Target, the DNA polymerase beta domain protein region from Rhodothermus marinus: MGTDELTPEQLRAHLQQIGPRFPALQAVYLFGSVAEGRARPDSDVDLALVGPAEALRARYLALLQALVEAGLERADPVLLEEADMVLTLEALRPNCLLYARPDFDVGSYFSRTIRRCWDELKYLKPFRRTLQQYFLKPGSDGTP

Starting antibody Fv: VH: QITLKESGPTLVKPTQTLTLTCTVSGFSLSDYDVHWIRQPPGKALEWLGVITLMGRKYYNAAFMSRLTITKDNSKNQVVLTMNNMDPVDTATYYCAREDFGIIALAYWGQGTLVTVSS VL: DIQMTQSPSSLSASVGDRVTITCKASQDIDGYVAWYQQKPGKAPKLLIYDASNRFTGVPDRFSGSGYGTDFTFTISSLQPEDIATYFCQQDDDPRLTFGQGTKLEIK

Folding the sequences together gives this model.
């Protein structure tokens, strides 16, 4: 089964089962071609991991093994704490949450992180338009 | 209710340093940018500078040699300091806030007139 | 710095008239123009942002258009309470700049 047949709902189901096994994992977002409905059979499954990078790196191989065991061989996890603001914006703009640890205030995390992206990137025209287009219009989680 | 209020001296002598405080309420300075703008009597608005939500600063090049903007998030205060005042600096001074995702100045203080004369 | 040249400097119109004010930028600023209304003795009030979007609570008679260097602000049917000075402002660059203003009078 190719990556083009995966849906956010199926991925959410997998991450709900996997996430509790990793206490340092605060949240997981889906981004890239799968999140945008344009995946090809050989596309990666781009996953953004929220949590302390050192702790996540300590269990990174175990996380990859859990993803492969679930059939997600093309999963490509990135650690958002280590990402620059360009990658962070790319990861969050689809607003496609797959998993949140029950005690993690993912809403506050998203809001603070988007504000940091805005502060860093708003005078760079491509990113200003991206932030305005995806986060500040109705239905894009930029709605007040 | 979002408010900004400018406070400080209304009369300053030439060469003295002006210090104005913008006290904000209804929002956190860690979430929004705050600008300083002035308007000489009967003249156009003149942007002075900004301190961003992350503490980054930008200044009007014409003033940056004598202008400093700082803030204290815990006191809800943004402070403008302008050295070496001159009678041409007589103006109403405003602080103003952006709205998130809109760089334009959505919320303004009422302004404070500062007169520079001997 | 980006210069904003606003015209006319003053304008007199009757209640019910369509009023048009223009702003020209010294360089391409996409649509990153705001328009403000300032009544005597008061702070400016934001009307239009990003060239054409009305800010919250702004009446439908106020509108804006333009892209690149040439921008237009319009009051479709002038009301007595619209007596004010109007300013354009670019926010394409972190160092904001304002037009010189247009004083609008009723007559």
């Amino acid at each position: 089964m190719g990556t083009d047949e995966l849906t956010p709902e199926q991925l959410r189901a997998h991450l709900q089962q996997i996430g509790p096994r990793f206490p340092a994992l605060q949240a997981v977002y889906l981004f890239g071609s799968v999140a945008e409905g344009r995946a090809r059979p050989d596309s990666d499954v781009d996953l953004a991991l929220v949590g302390p990078a050192e702790a996540l790196r300590a269990r990174y191989l175990a996380l990859l093994q859990a993803l492969v065991e679930a059939g997600l061989e093309r999963a490509d996890p990135v650690l958002l704490e280590e990402a620059d603001m360009v990658l962070t914006l790319e990861a969050l703009r689809p607003n496609c949450l797959l998993y949140a640890r029950p005690d993690f205030d993912v809403g506050s995390y998203f809001s603070r992180t988007i504000r940091r992206c805005w502060d860093e990137l708003k005078y760079l025209k491509p990113f200003r338009r991206t932030l305005q287009q995806y986060f500040l219009k109705p239905g894009s989680d930029g709605t007040p | 209710q979002i408010t900004l209020k400018e406070s400080g001296p209304t009369l300053v002598k030439p060469t003295q340093t002006l210090t104005l405080t913008c006290t904000v309420s209804g929002f956190s300075l860690s979430d929004y940018d705050v600008h300083w703008i002035r308007q000489p009597p009967g003249k156009a608005l003149e942007w002075l500078g900004v301190i961003t939500l992350m503490g980054r600063k930008y200044y009007n090049a014409a003033f940056m040699s004598r202008l400093t903007i700082t803030k204290d998030n815990s006191k809800n205060q943004v402070v403008l300091t302008m050295n070496n005042m001159d009678p041409v600096d007589t103006a109403t001074y405003y602080c103003a806030r952006e709205d998130f995702g809109i760089i334009a100045l959505a919320y303004w203080g009422q302004g404070t007139l500062v007169t520079v004369s001997s | 710095d980006i210069q904003m040249t606003q015209s006319p400097s003053s304008l007199s119109a009757s209640v019910g008239d369509r009023v048009t004010i223009t702003c020209k930028a010294s360089q391409d600023i996409d649509g990153y123009v705001a328009w403000y209304q300032q009544k005597p003795g008061k702070a400016p009030k934001l009307l239009i942002y990003d060239a054409s979007n009305r800010f919250t609570g702004v009446p439908d008679r106020f509108s804006g258009s333009g892209y690149g260097t040439d921008f237009t602000f319009t009051i479709s049917s002038l009301q007595p309470e619209d007596i004010a000075t109007y300013f354009c402002q670019q926010d394409d660059d972190p160092r904001l700049t304002f037009g010189q203003g247009t004083k609008l009078e009723i007559k």

The site was mostly helical, combining basic residues (Arg115, Lys122, Lys125, Arg128, Arg129), acidic Asp119 and Glu120, and hydrophobic side chains around Trp118. Binder residues are marked HC (heavy chain) or LC (light chain), unmarked residues belong to the target, and numbering is sequential along each chain. Every structure and effect on binding described here was computed, not measured.

The first trial, HC D31P + HC F100Y + LC D28T + LC D93G, was predicted to impair binding relative to the starting design, the initial baseline. HC Phe100 in CDR-H3 had rested against Ile114, Arg115, Trp118 and Leu136, whereas tyrosine kept only Trp118. The proline lost a backbone hydrogen bond to Arg115, the pose shifted, and HC Glu98 lost its salt bridge to Lys122. No single mutation could be blamed.

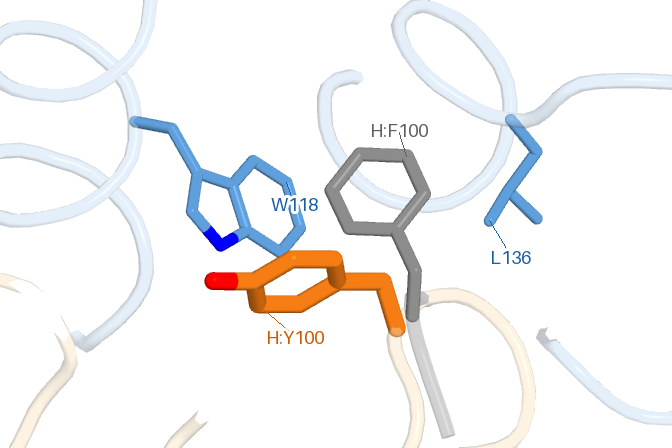
HC F100Y near Trp118 and Leu136, with the old binder laid onto the new pose, the old side chain gray, the new one orange and target residues blue. Dashes in these pictures mark polar contacts in a single prediction; the text counts only contacts that most of the models share.

HC Y32F + HC E98Q + HC G101R + LC Y32A was predicted to impair binding severely. No reliable pose emerged. In the baseline, HC Glu98 paired with Lys122 and LC Tyr32 lay against Arg128. Removing both side chains while adding an arginine near a basic surface may have been too costly.

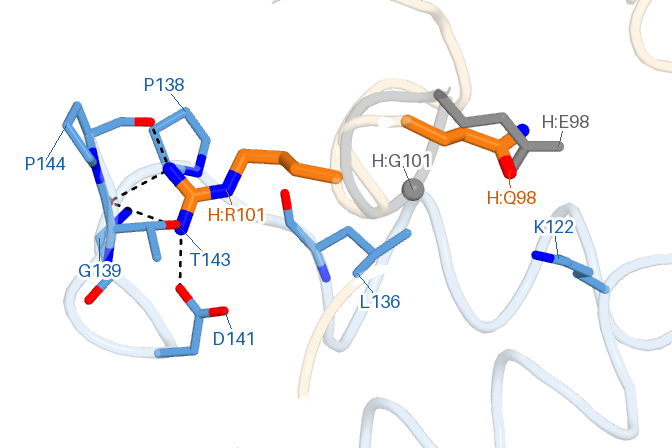
HC G101R and HC E98Q, with target residues including Lys122, Leu136 and Asp141.

HC D99S left predicted binding about the same and was not kept. The aspartate had no stable partner, while serine hydrogen-bonded to Asp141 in a target loop. Losses elsewhere, including the contact of HC Phe100 with Ile114, may have offset the gain.

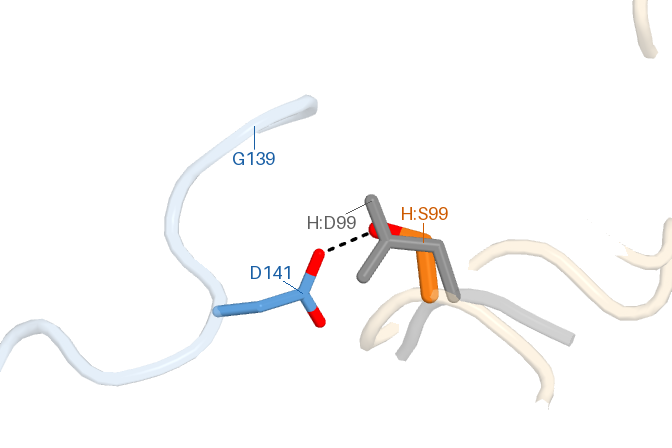
HC D99S beside Gly139 and Asp141.

A large predicted impairment followed HC Y32W + HC G101T + LC D50Y. The Fv could not be placed with confidence, so its new contacts were unknown. LC Asp50 in CDR-L2 had formed a salt bridge with Arg128 and a hydrogen bond with Gln132, and a neutral tyrosine could not supply that charge pairing.

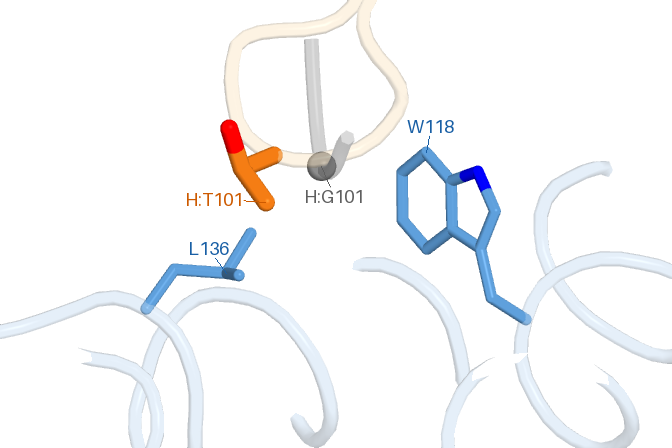
HC G101T near Trp118 and Leu136, with the variant laid onto the baseline pose.

HC G101Y + HC I103W + LC D50A was predicted to impair binding greatly. Again the model gave no dependable complex. HC Ile103 had sat among Trp118, Lys122, Tyr123 and Arg128, where tryptophan may not have fitted, and the alanine removed an acidic partner of Arg128.

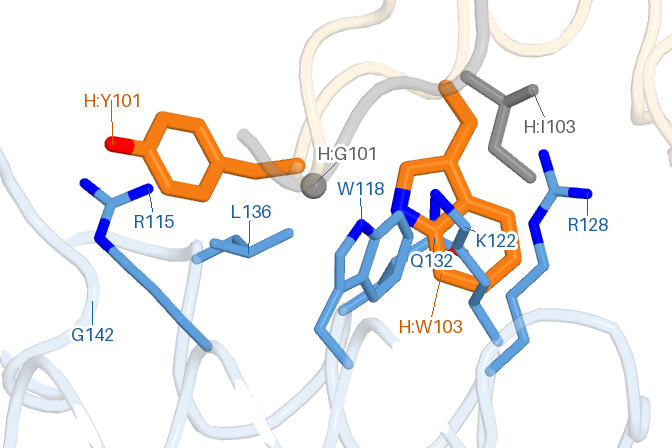
HC I103W and HC G101Y laid onto the baseline pose, near Trp118, Lys122, Arg128 and Gln132.

On its own, LC D50R was predicted to impair binding sharply. It put a positive charge where aspartate had paired with Arg128, and the pose became uncertain. Together with the tyrosine and alanine variants, this suggested that the position needed its acid.

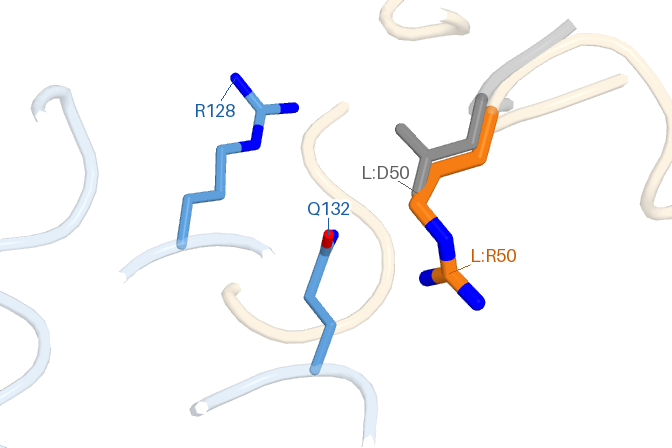
LC D50R laid onto the baseline pose, beside Arg128 and Gln132.

HC D31R made little difference to predicted binding, and the baseline stood. This CDR-H1 arginine kept the aspartate's packing and backbone hydrogen bond with Arg115, despite bringing like charges together. The contact apparently depended little on side-chain charge.

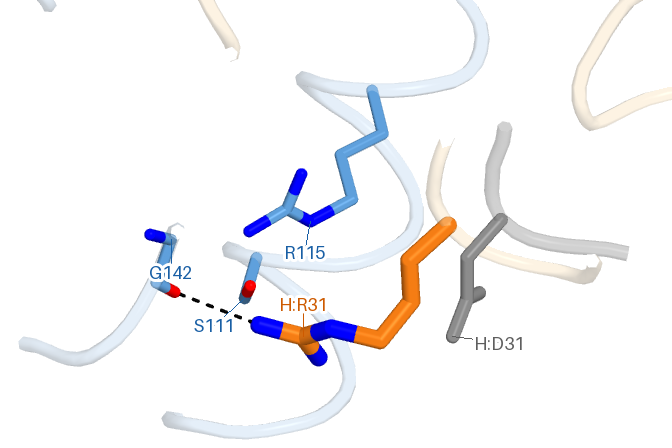
HC D31R with Ser111, Arg115 and Gly142.

HC G101L was predicted to improve binding and became the baseline. Glycine had offered only a backbone hydrogen bond to Gln132. Leucine kept it and nestled against Trp118, Leu131, Phe135 and Leu136, although HC Phe100 gave up Leu136. Covering this hydrophobic patch with a nonpolar side chain probably explained the gain.

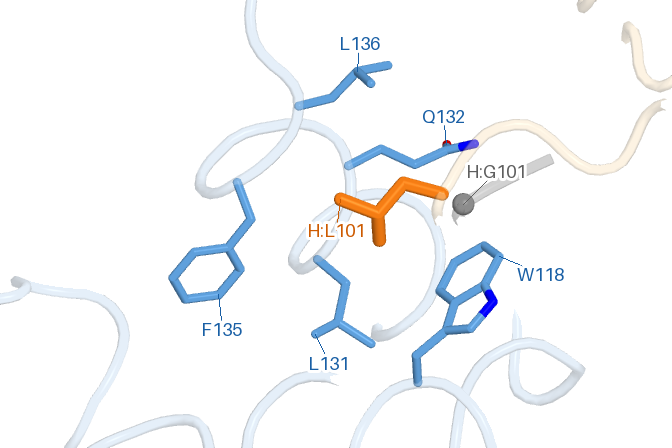
HC G101L among Trp118, Leu131, Gln132, Phe135 and Leu136.

With HC M54A + LC Y32D + LC D91Y, predicted binding was heavily impaired. Alanine lost most of the methionine's packing against Arg116 and Asp119, and replacing LC Asp91 removed a salt bridge and a backbone hydrogen bond to Arg128. The new LC Asp32 paired with Lys125 and Arg128, but that evidently did not compensate.

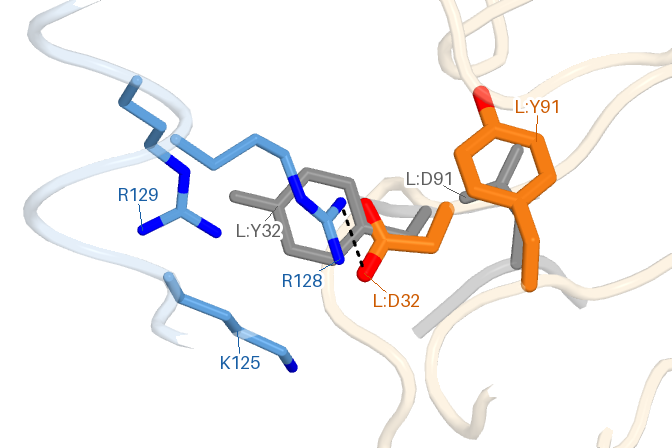
LC Y32D and LC D91Y with Lys125, Arg128 and Arg129.

HC T52S + LC Y32L + LC L96R improved predicted binding, and all three mutations entered the baseline. HC Ser52 preserved the hydrogen bond to Asp119, and LC Leu32 still lay against Lys125 and Arg128. Where LC Leu96 had made no lasting contact, arginine packed against Tyr123 and hydrogen-bonded to it, though close to the like charge of Lys122. This was the clearest new contact, but its contribution was not isolated.

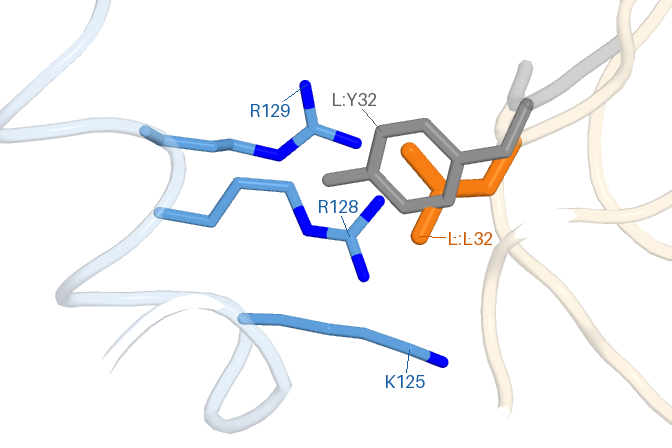
LC Y32L beside Lys125, Arg128 and Arg129.

The combination HC S30T + HC D99E + HC I103A + LC G31D was predicted to improve binding and was carried forward whole. LC Asp31 formed a salt bridge with Arg129, which glycine had only grazed. HC Ala103 gave up the isoleucine's packing against Trp118 and Lys122. Meanwhile, Arg128 traded a backbone hydrogen bond with LC Asp91 for one with HC Ile102 and regained its salt bridge to LC Asp50, perhaps because alanine left it room. HC positions 30 and 99 remained peripheral.

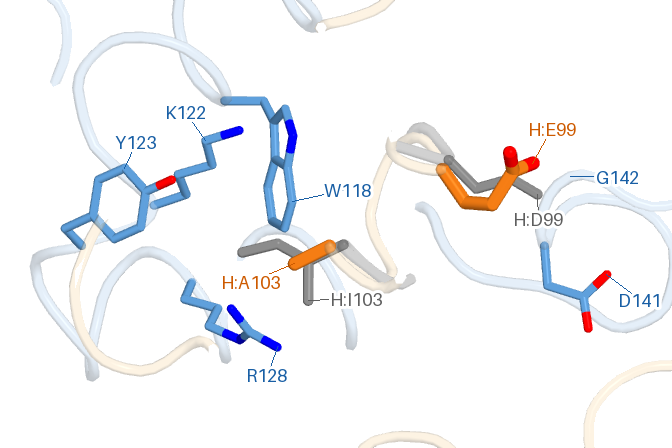
HC I103A and HC D99E, with target residues including Trp118, Lys122, Arg128 and Asp141.

HC L101G + LC L32Y + LC R96L, which restored three starting residues, was predicted to impair binding severely. HC position 101 no longer covered the hydrophobic patch, LC position 96 let go of Tyr123, and HC Ile102 lost its bond to Arg128. The result supported the value of the three earlier mutations as a group.

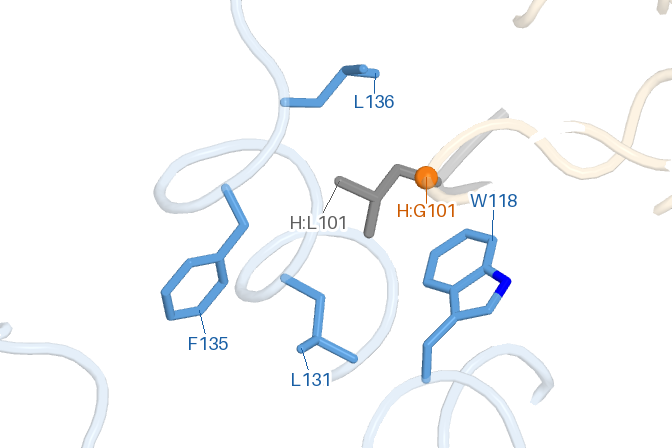
HC L101G with Trp118, Leu131, Phe135 and Leu136.

For HC E99Y + HC F100I + HC L101W + LC D30Y, the prediction was impaired binding. Tryptophan spread onto Ile114 and Arg115 but left Leu131, while HC Ile100 contacted Ser140 and Asp141 instead of the phenylalanine's helical partners. LC Tyr30 still touched Lys125 but without a salt bridge, and Arg128 lost its bonds to HC Ile102 and LC Asp50. The larger ring seemingly could not make up for these losses.

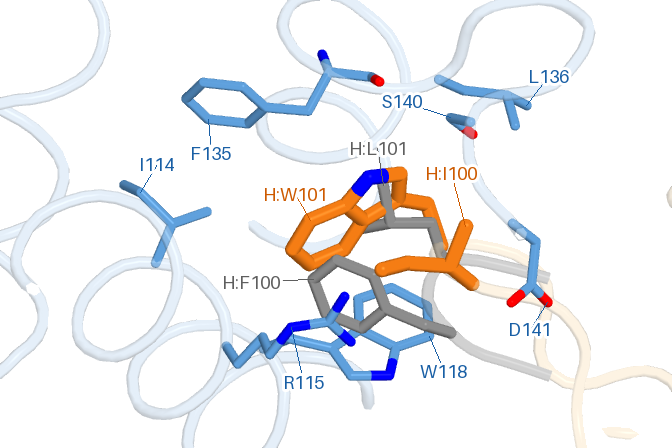
HC L101W and HC F100I, with target residues including Ile114, Trp118, Phe135 and Asp141.

Predicted binding was essentially unchanged by HC M54L + LC F55L + LC D91Q, which was not adopted. HC Leu54 packed against Arg116 and Asp119 as methionine had, and LC position 55 lost only a faint contact with Asp141. LC Gln91 gave up the salt bridge to Arg128, suggesting that this pairing was dispensable in this setting.

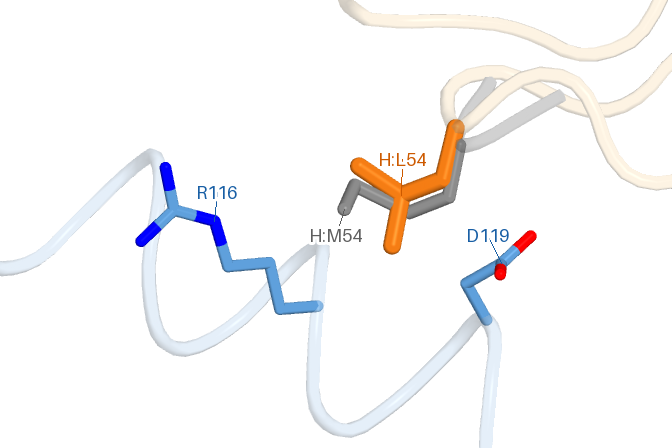
HC M54L beside Arg116 and Asp119.

HC E99Y + LC L32Y + LC F55H + LC R96Y was predicted to impair binding greatly. LC Tyr96 kept the arginine's interactions with Tyr123, but LC Tyr32 lay against Arg128 and Arg129 rather than Lys125 and Arg128. CDR-H3 also lost contacts: HC Phe100 with Trp118, HC Leu101 with Leu131, and HC Ile102 with Arg128. Both returns to LC Tyr32 had now fared badly, though neither tested it alone.

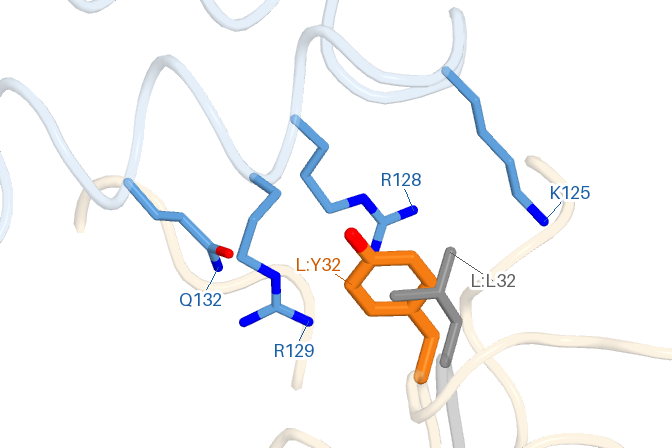
LC L32Y with Lys125, Arg128, Arg129 and Gln132.

HC L53W + HC A103V + LC D31E strongly impaired predicted binding. The local contacts did not explain this, since tryptophan added Arg116, valine packed against Trp118 and glutamate kept the salt bridge to Arg129. However, Arg128 lost HC Ile102 and LC Asp50 and returned to the backbone of LC Asp91, as it had been with HC Ile103. Extra bulk at HC position 103 may have disturbed it.

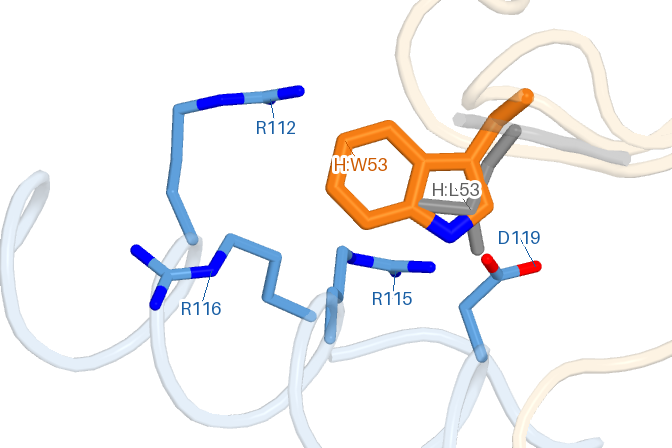
HC L53W with Arg112, Arg115, Arg116 and Asp119.

The best design carried HC S30T + HC T52S + HC D99E + HC G101L + HC I103A + LC G31D + LC Y32L + LC L96R. It was predicted to bind far better than the start, with a confidently modelled interface.

Final sequence: VH: QITLKESGPTLVKPTQTLTLTCTVSGFSLTDYDVHWIRQPPGKALEWLGVISLMGRKYYNAAFMSRLTITKDNSKNQVVLTMNNMDPVDTATYYCAREEFLIAALAYWGQGTLVTVSS VL: DIQMTQSPSSLSASVGDRVTITCKASQDIDDLVAWYQQKPGKAPKLLIYDASNRFTGVPDRFSGSGYGTDFTFTISSLQPEDIATYFCQQDDDPRRTFGQGTKLEIK

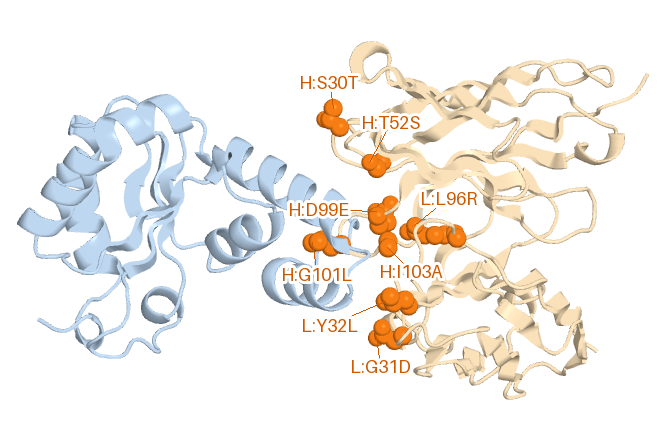
The whole final complex, with the target pale blue, the binder pale orange and side chains that differ from the start as orange spheres.

The predictions favored a hydrophobic CDR-H3 flanked by acids. The best-isolated gain was HC Leu101 on the patch of Trp118, Leu131, Phe135 and Leu136, next to the aromatic HC Phe100. Among the acids, LC Asp50 facing Arg128 had the strongest support, while LC Asp30 and LC Asp92 met Lys125, LC Asp31 met Arg129, and HC Asp33 and HC Glu98 met Lys122. On the weaker evidence of combined mutations, the predictions also favored a small HC Ala103, an aliphatic LC Leu32, LC Arg96 against Tyr123, and methionine or leucine at HC position 54.

They argued against replacing LC Asp50, especially with a positive residue, and against leaving the hydrophobic patch bare. More tentatively, they disfavored tyrosine at LC position 32 and added bulk at HC positions 101 and 103, where extra contacts came with the loss of the bonds holding Arg128 to HC Ile102 and LC Asp50.